Engineer: What surface of the target does the binder cover?

Analyst: The target is a translational machinery protein from Devosia sp., possibly just one domain of it. The binder covers a mostly helical patch, where nonpolar side chains, including a phenylalanine, a proline and a leucine, lie among polar and positively charged ones. Every structure and change in binding discussed here is computed from modelled interfaces, and none is measured.

Engineer: The target sequence is: MHTHALVWIDHQQARIFHIGLEEATEQVIHDDAPQHHLHRKSEHADRRDDAAQQTFLGEVAQTLASAKGIMIVGPGQARTEFSNFLRDKFPRLDAKVWAVEAMDHPTDAQIVAHGRRYFRTAERMHN

The starting design, a 63-residue minibinder, is: SDEEIEEMLISLEYIAIMNLTEAQQKEFLEKEREMVEAGKSKAERYETLAKLLERLMEENKQQ

How do they fit together?

Analyst: The binder's first helix makes most of the contacts. Its Ile10, Glu13, Tyr14 and Ile17 gather around the target's Phe90, while its second helix reaches the target's Lys89 and Pro91. Each mutant is compared with the parent, meaning the best design up to that point.

Engineer: Take A50G. The binder's Ala50 is in the third helix and has no steady contact with the target. What happens?

Analyst: Predicted affinity is much higher, and this mutant becomes the parent. Gly50 makes no steady contact either, so the contacts don't explain the gain. Glycine usually destabilizes a helix, and any effect here is presumably indirect.

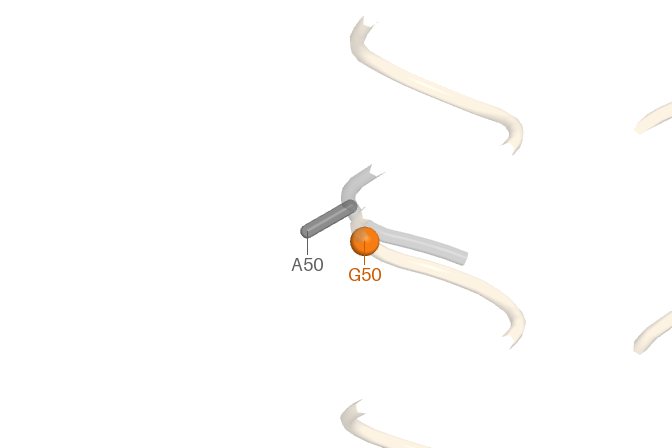
A50G is shown with no target residue near enough to draw, in the close-up colours of gray for the old side chain, orange for the new and blue for the target. The close-ups each come from a single predicted structure, whose polar contacts are dashed; the description keeps to bonds found in a majority of the models.

Engineer: What about E7I? Glu7, in the binder's first helix, rests against the target's Ala65 and Ser66.

Analyst: The mutant has lower predicted affinity, so Glu7 stays. Isoleucine lies against the same residues, and the binder's Glu3 picks up a hydrogen bond to the target's His2. Nothing in those contacts accounts for the drop.

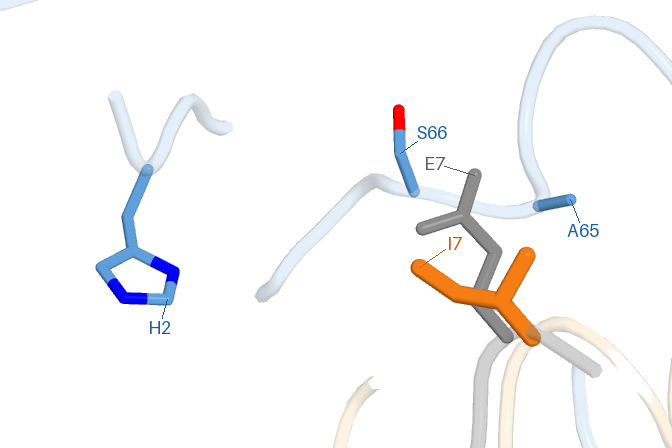
The E7I swap is shown with the target's His2, Ala65 and Ser66.

Engineer: In the binder's third helix, Arg45 sits close to the target's Arg92, another positive charge. How does R45Q fare?

Analyst: It gives much higher predicted affinity and is carried forward. Gln45 hydrogen-bonds to Arg92, and the binder's Lys42 is no longer near that charge. The binder's Leu9 now lies against Arg92, while its Glu13 and Glu32 form salt bridges with it. Removing the repulsion probably lets the target's arginine settle among these side chains.

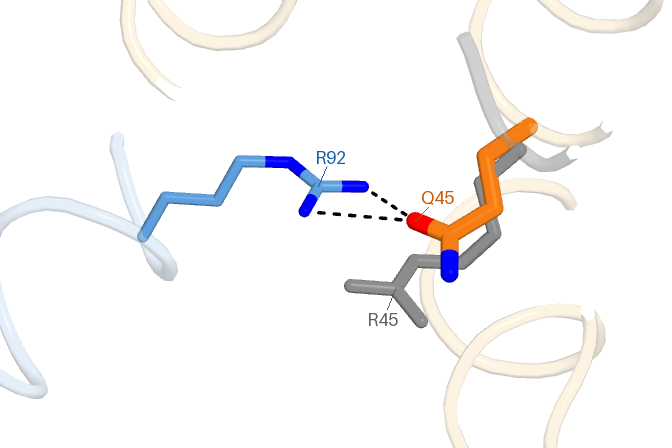
The R45Q swap is shown with the target's Arg92.

Engineer: Near the binder's N terminus, Glu3 leans on the target's His2. What does E3Q do?

Analyst: Predicted affinity is about the same, and the parent stands. Gln3 only grazes the target's Ala65, Ser66 and Lys96, and the binder's Glu6 stops packing against Arg92. The His2 contact appears to be worth little.

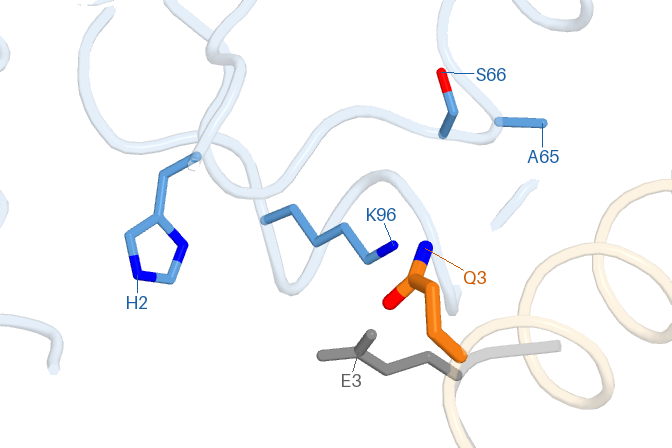
The E3Q swap is shown with the target's His2, Ala65, Ser66 and Lys96.

Engineer: E13Q makes the same chemical change further along that helix. The binder's Glu13 lies across the target's Phe90, Pro91 and Arg92, with a salt bridge to Arg92 and a hydrogen bond to its backbone.

Analyst: Here predicted affinity is lower, and the swap is dropped. Gln13 instead hydrogen-bonds to the backbone of the target's Lys89 and packs against Lys89 and Phe90. The binder's Met18 also loses contact with the target's Gly58. In this parent, the new contacts seem not to make up for letting go of Pro91 and Arg92.

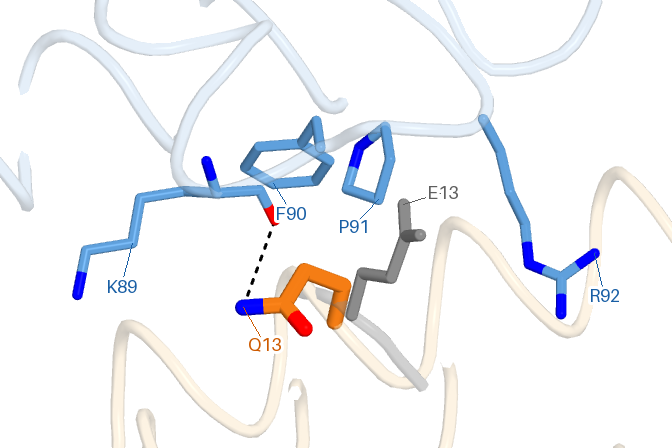
The E13Q swap is shown with the target's Lys89, Phe90, Pro91 and Arg92.

Engineer: And E3N, which puts a shorter, neutral side chain where the binder's Glu3 meets the target's His2?

Analyst: There is no real change in predicted affinity, so Glu3 remains. Asn3 keeps the packing with His2 and adds a hydrogen bond. A bond at the end of a helix, where water can probably compete, may bring little net benefit.

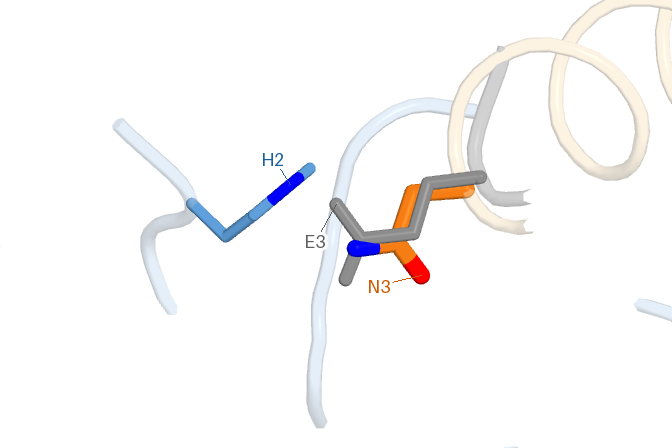
The E3N swap is shown with the target's His2.

Engineer: Ser11, in the binder's first helix, only brushes the target's Gln62. What comes of S11T?

Analyst: Predicted affinity stays level, and the parent is unchanged. Thr11 hydrogen-bonds to Gln62, and the binder's Tyr14 gains contact with the target's Glu59. Again, an extra polar contact may do little more than replace one with water.

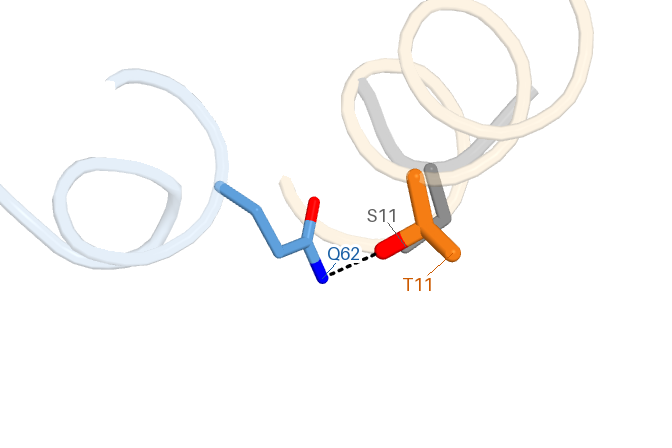
The S11T swap is shown with the target's Gln62.

Engineer: How does E7I do with Gln45 in place? In this parent, the binder's Glu7 lies against the target's Ser66.

Analyst: The two designs are about equal in predicted affinity, and the swap isn't kept. Ile7 touches the target's Ala65 as well as Ser66, but those small side chains probably offer little surface to bury.

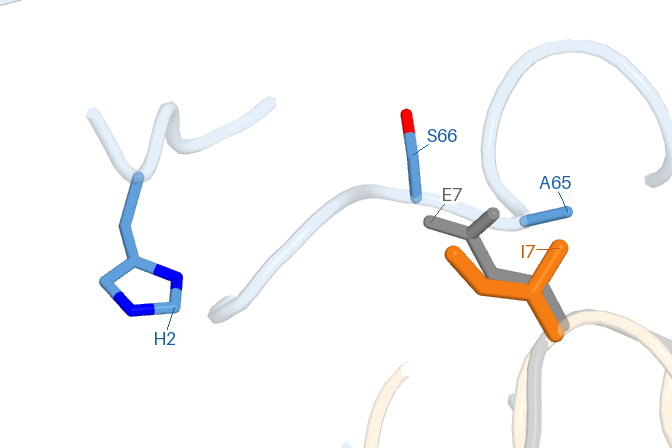
The E7I swap is shown with the target's His2, Ala65 and Ser66.

Engineer: Leu9, in the binder's first helix, packs against the target's Arg92. What does L9E do there?

Analyst: Predicted affinity is far lower, so Leu9 stays. Glu9 does pack against Arg92 and forms a salt bridge with it. However, the binder's Glu6 and Glu13 lose their own bridges, Glu6 loses its packing, and Lys42 comes close to Arg92 again. The added acid seems to compete with its neighbours, while removing a nonpolar support for the arginine.

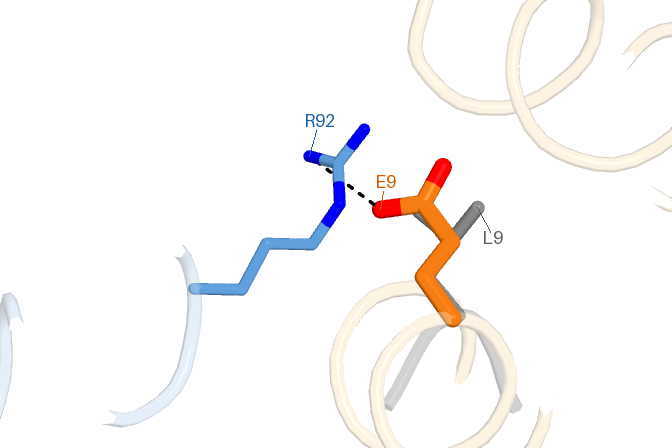
The L9E swap is shown with the target's Arg92.

Engineer: L9F replaces that same leucine, against the target's Arg92, with an aromatic ring. What is the result?

Analyst: This mutant also has lower predicted affinity than the parent and is set aside. Phe9 still contacts Arg92, but the binder's Glu6 packing and Glu13 salt bridge disappear, and its Lys42 approaches the arginine. Both swaps disturb the same arrangement, which suggests that leucine's size and shape matter along with its nonpolar character.

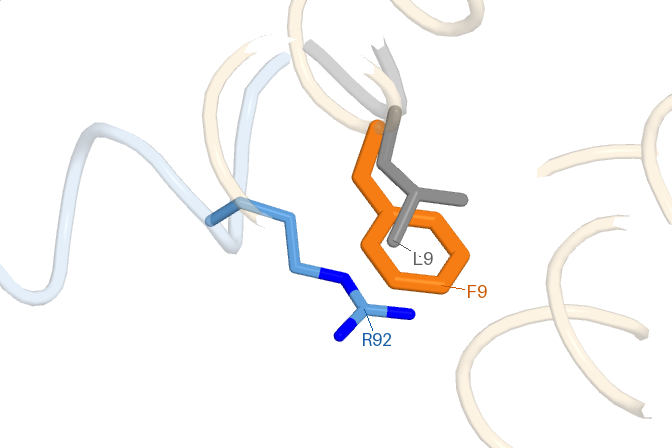
The L9F swap is shown with the target's Arg92.

Engineer: Further down the binder's first helix, Ile17 sits against the target's Lys89 and Phe90. What about I17H?

Analyst: Predicted affinity is higher, making this the new parent. His17 hydrogen-bonds to the backbone of the target's Gln54 and packs against Gln54, Phe85 and Phe90. A flat ring with polar nitrogens plausibly suits a spot with both aromatic neighbours and an available backbone group. The gain comes even though the binder loses Met18's contact with Gly58, Glu22's salt bridge to Lys89 and Gln25's hydrogen bond to Lys89.

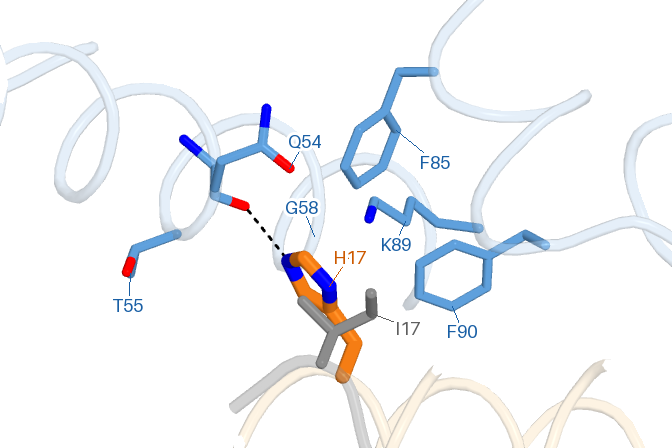
The I17H swap is shown with the target's Gln54, Thr55, Gly58, Phe85, Lys89 and Phe90.

Engineer: Glu32, in the binder's second helix, packs against the target's Arg92 and forms a salt bridge with it. What happens with E32G?

Analyst: Predicted affinity hardly moves, and the parent keeps Glu32. Gly32 is scarcely in contact with Arg92, and the binder's Glu13 loses its hydrogen bond to that residue's backbone. The salt bridge looks dispensable, perhaps because other acids lie nearby.

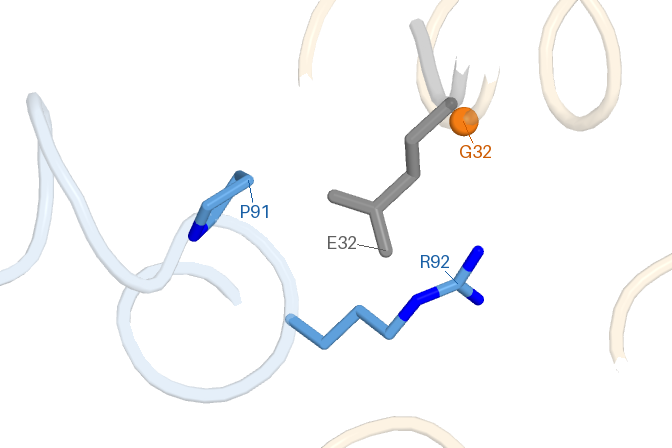
The E32G swap is shown with the target's Pro91 and Arg92.

Engineer: And E7I in the parent carrying His17, where the binder's Glu7 touches the target's Ala65 and Ser66?

Analyst: It leaves predicted affinity essentially unchanged and isn't adopted. Ile7 contacts only Ser66. Isoleucine has shown no predicted benefit in any of these parents, and its one penalty seems to depend on the background.

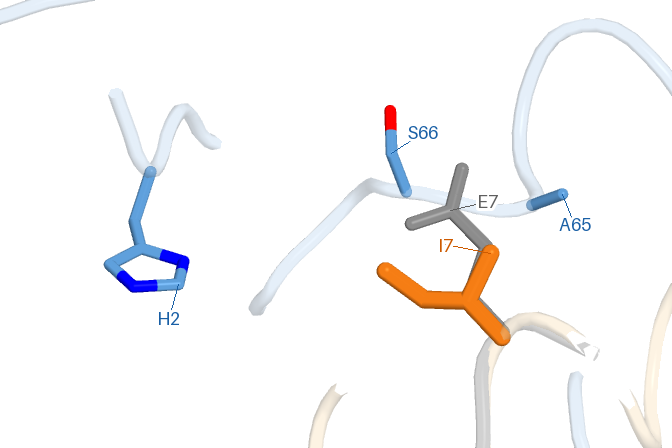
The E7I swap is shown with the target's His2, Ala65 and Ser66.

Engineer: E7T puts a small polar residue in place of that glutamate, beside the target's Ala65 and Ser66. Does it matter?

Analyst: Not appreciably for predicted affinity, so the parent holds. Thr7 lies against both residues, as Glu7 does. In this parent, the position appears to tolerate acidic, polar and nonpolar side chains alike.

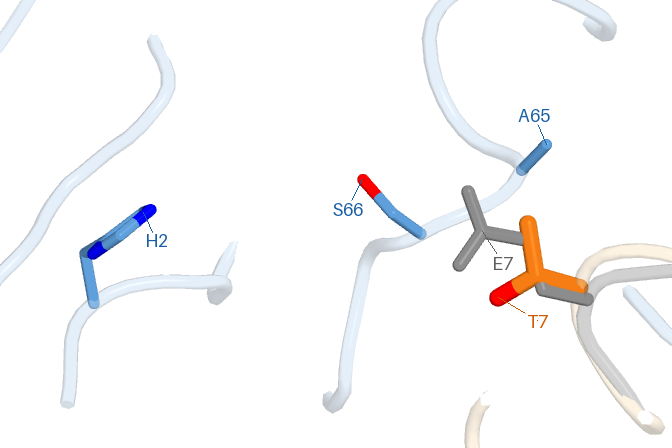
The E7T swap is shown with the target's His2, Ala65 and Ser66.

Engineer: Next door, the binder's Glu6 makes a salt bridge with the target's Arg92. How does E6D compare?

Analyst: Its predicted affinity is similar, and Glu6 is retained. The shorter Asp6 gives up the bridge and only skims the target's Lys96. As at position 32, this individual charge pair seems not to be essential.

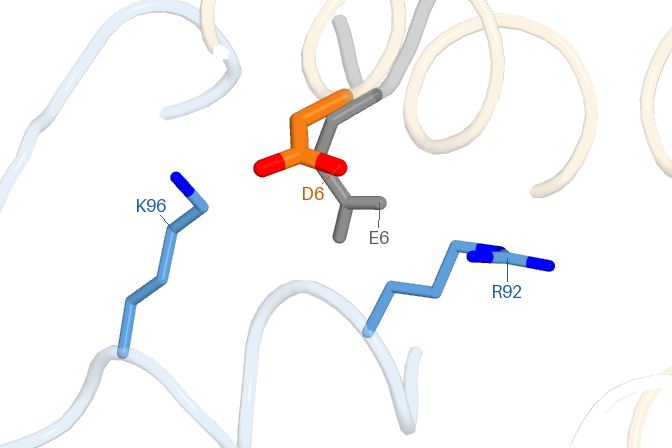
The E6D swap is shown with the target's Arg92 and Lys96.

Engineer: The binder's Gln45 hydrogen-bonds to the target's Arg92. What follows from Q45I?

Analyst: Predicted affinity is much the same, and Gln45 stays. Ile45 makes only glancing contact with Arg92, and the binder's Lys42 moves near that charge without an evident cost. This suggests that R45Q helps mainly by removing the arginine, with glutamine's hydrogen bond adding little.

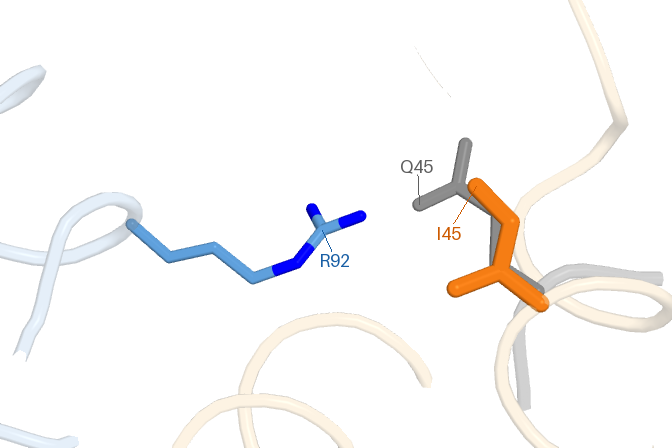
The Q45I swap is shown with the target's Arg92.

Engineer: In the binder's second helix, Gln25 now makes only faint contact with the target's Lys89. What does Q25Y give?

Analyst: Much lower predicted affinity, so it is discarded. Tyr25 packs against Lys89 and hydrogen-bonds to its backbone, which would ordinarily look favorable. The contacts leave the loss unexplained, though the bulky ring might disturb how the binder sits.

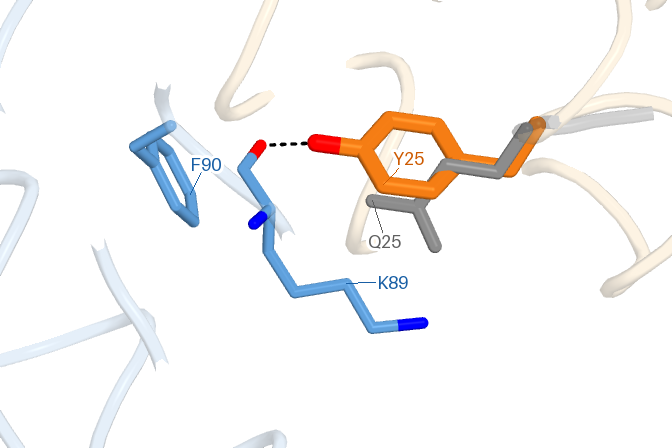
The Q25Y swap is shown with the target's Lys89 and Phe90.

Engineer: Consider E13R. In this parent, the binder's Glu13 lies across the target's Phe90, Pro91 and Arg92 and hydrogen-bonds to the Arg92 backbone, without a salt bridge.

Analyst: Predicted affinity comes out about even, and Glu13 is kept. Arg13 packs against Phe90 and hydrogen-bonds to the backbone of the target's Lys89, while the binder's Ser11 gains a hydrogen bond to Gln62. Negative charge therefore seems unnecessary here. E13Q may differ because its parent has a salt bridge to lose at this position.

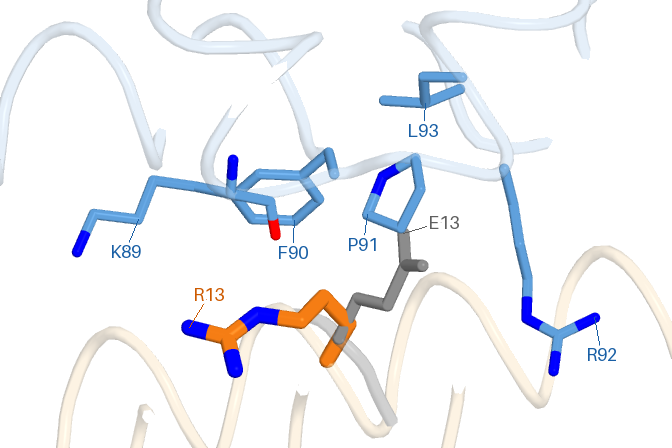
The E13R swap is shown with the target's Lys89, Phe90, Pro91, Arg92 and Leu93.

Engineer: What about E32Y, replacing the binder glutamate that packs against and pairs with the target's Arg92?

Analyst: Predicted affinity is lower, and the parent remains. Tyr32 lies against the target's Pro91 and Arg92, with no salt bridge. Glycine loses that bridge without a penalty, so the ring's bulk is the likelier cause.

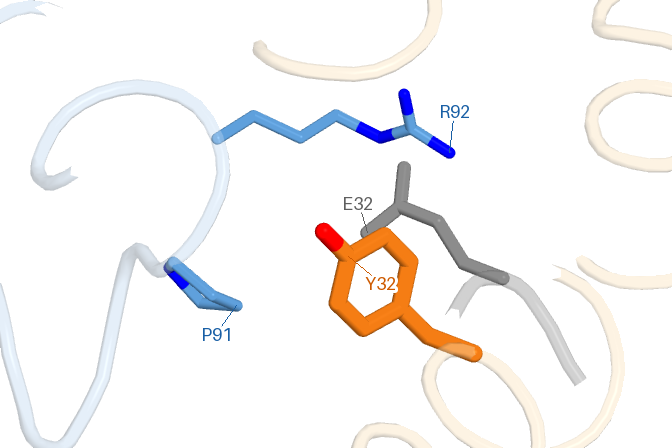
The E32Y swap is shown with the target's Pro91 and Arg92.

Engineer: Which design is best overall?

Analyst: The one carrying A50G, R45Q and I17H. Its predicted affinity is much higher than the starting design's, and its interface is modelled with confidence. Its sequence is: SDEEIEEMLISLEYIAHMNLTEAQQKEFLEKEREMVEAGKSKAEQYETLGKLLERLMEENKQQ

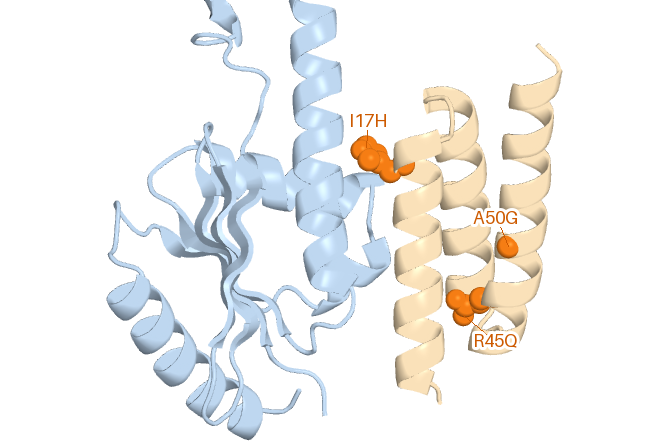
The whole final complex is shown with the target in pale blue, the binder in pale orange and the side chains that differ from the start as orange spheres.

Engineer: So what does this target want from a binder?

Analyst: The predictions favor a helix covering the target's stretch from Phe90 to Leu93. The binder's Ile10 packs against Ala65, Arg92 and Leu93, its Tyr14 against Gly58, Gln62 and Phe90, and its Leu29 against Lys89 and Pro91. None of those three is varied, so their importance is inferred from contacts alone. At binder position 17, histidine is favored over isoleucine, apparently for combining aromatic packing with a backbone hydrogen bond.

Around the target's Arg92, the predictions favor leucine at binder position 9 and an uncharged side chain at 45. The binder's glutamates at 6, 13 and 32 fit there, though each can be replaced by something without a predicted loss. Positions 3, 7 and 11 offer no gain from the swaps tried, and glycine at 50 is favored for reasons the contacts don't reveal.

The swaps to avoid, by these predictions, are arginine at 45, glutamate or phenylalanine at 9, tyrosine at 25 or 32, and glutamine at 13 where it costs a salt bridge. A new contact often brings no predicted gain, so each should be weighed against what it displaces.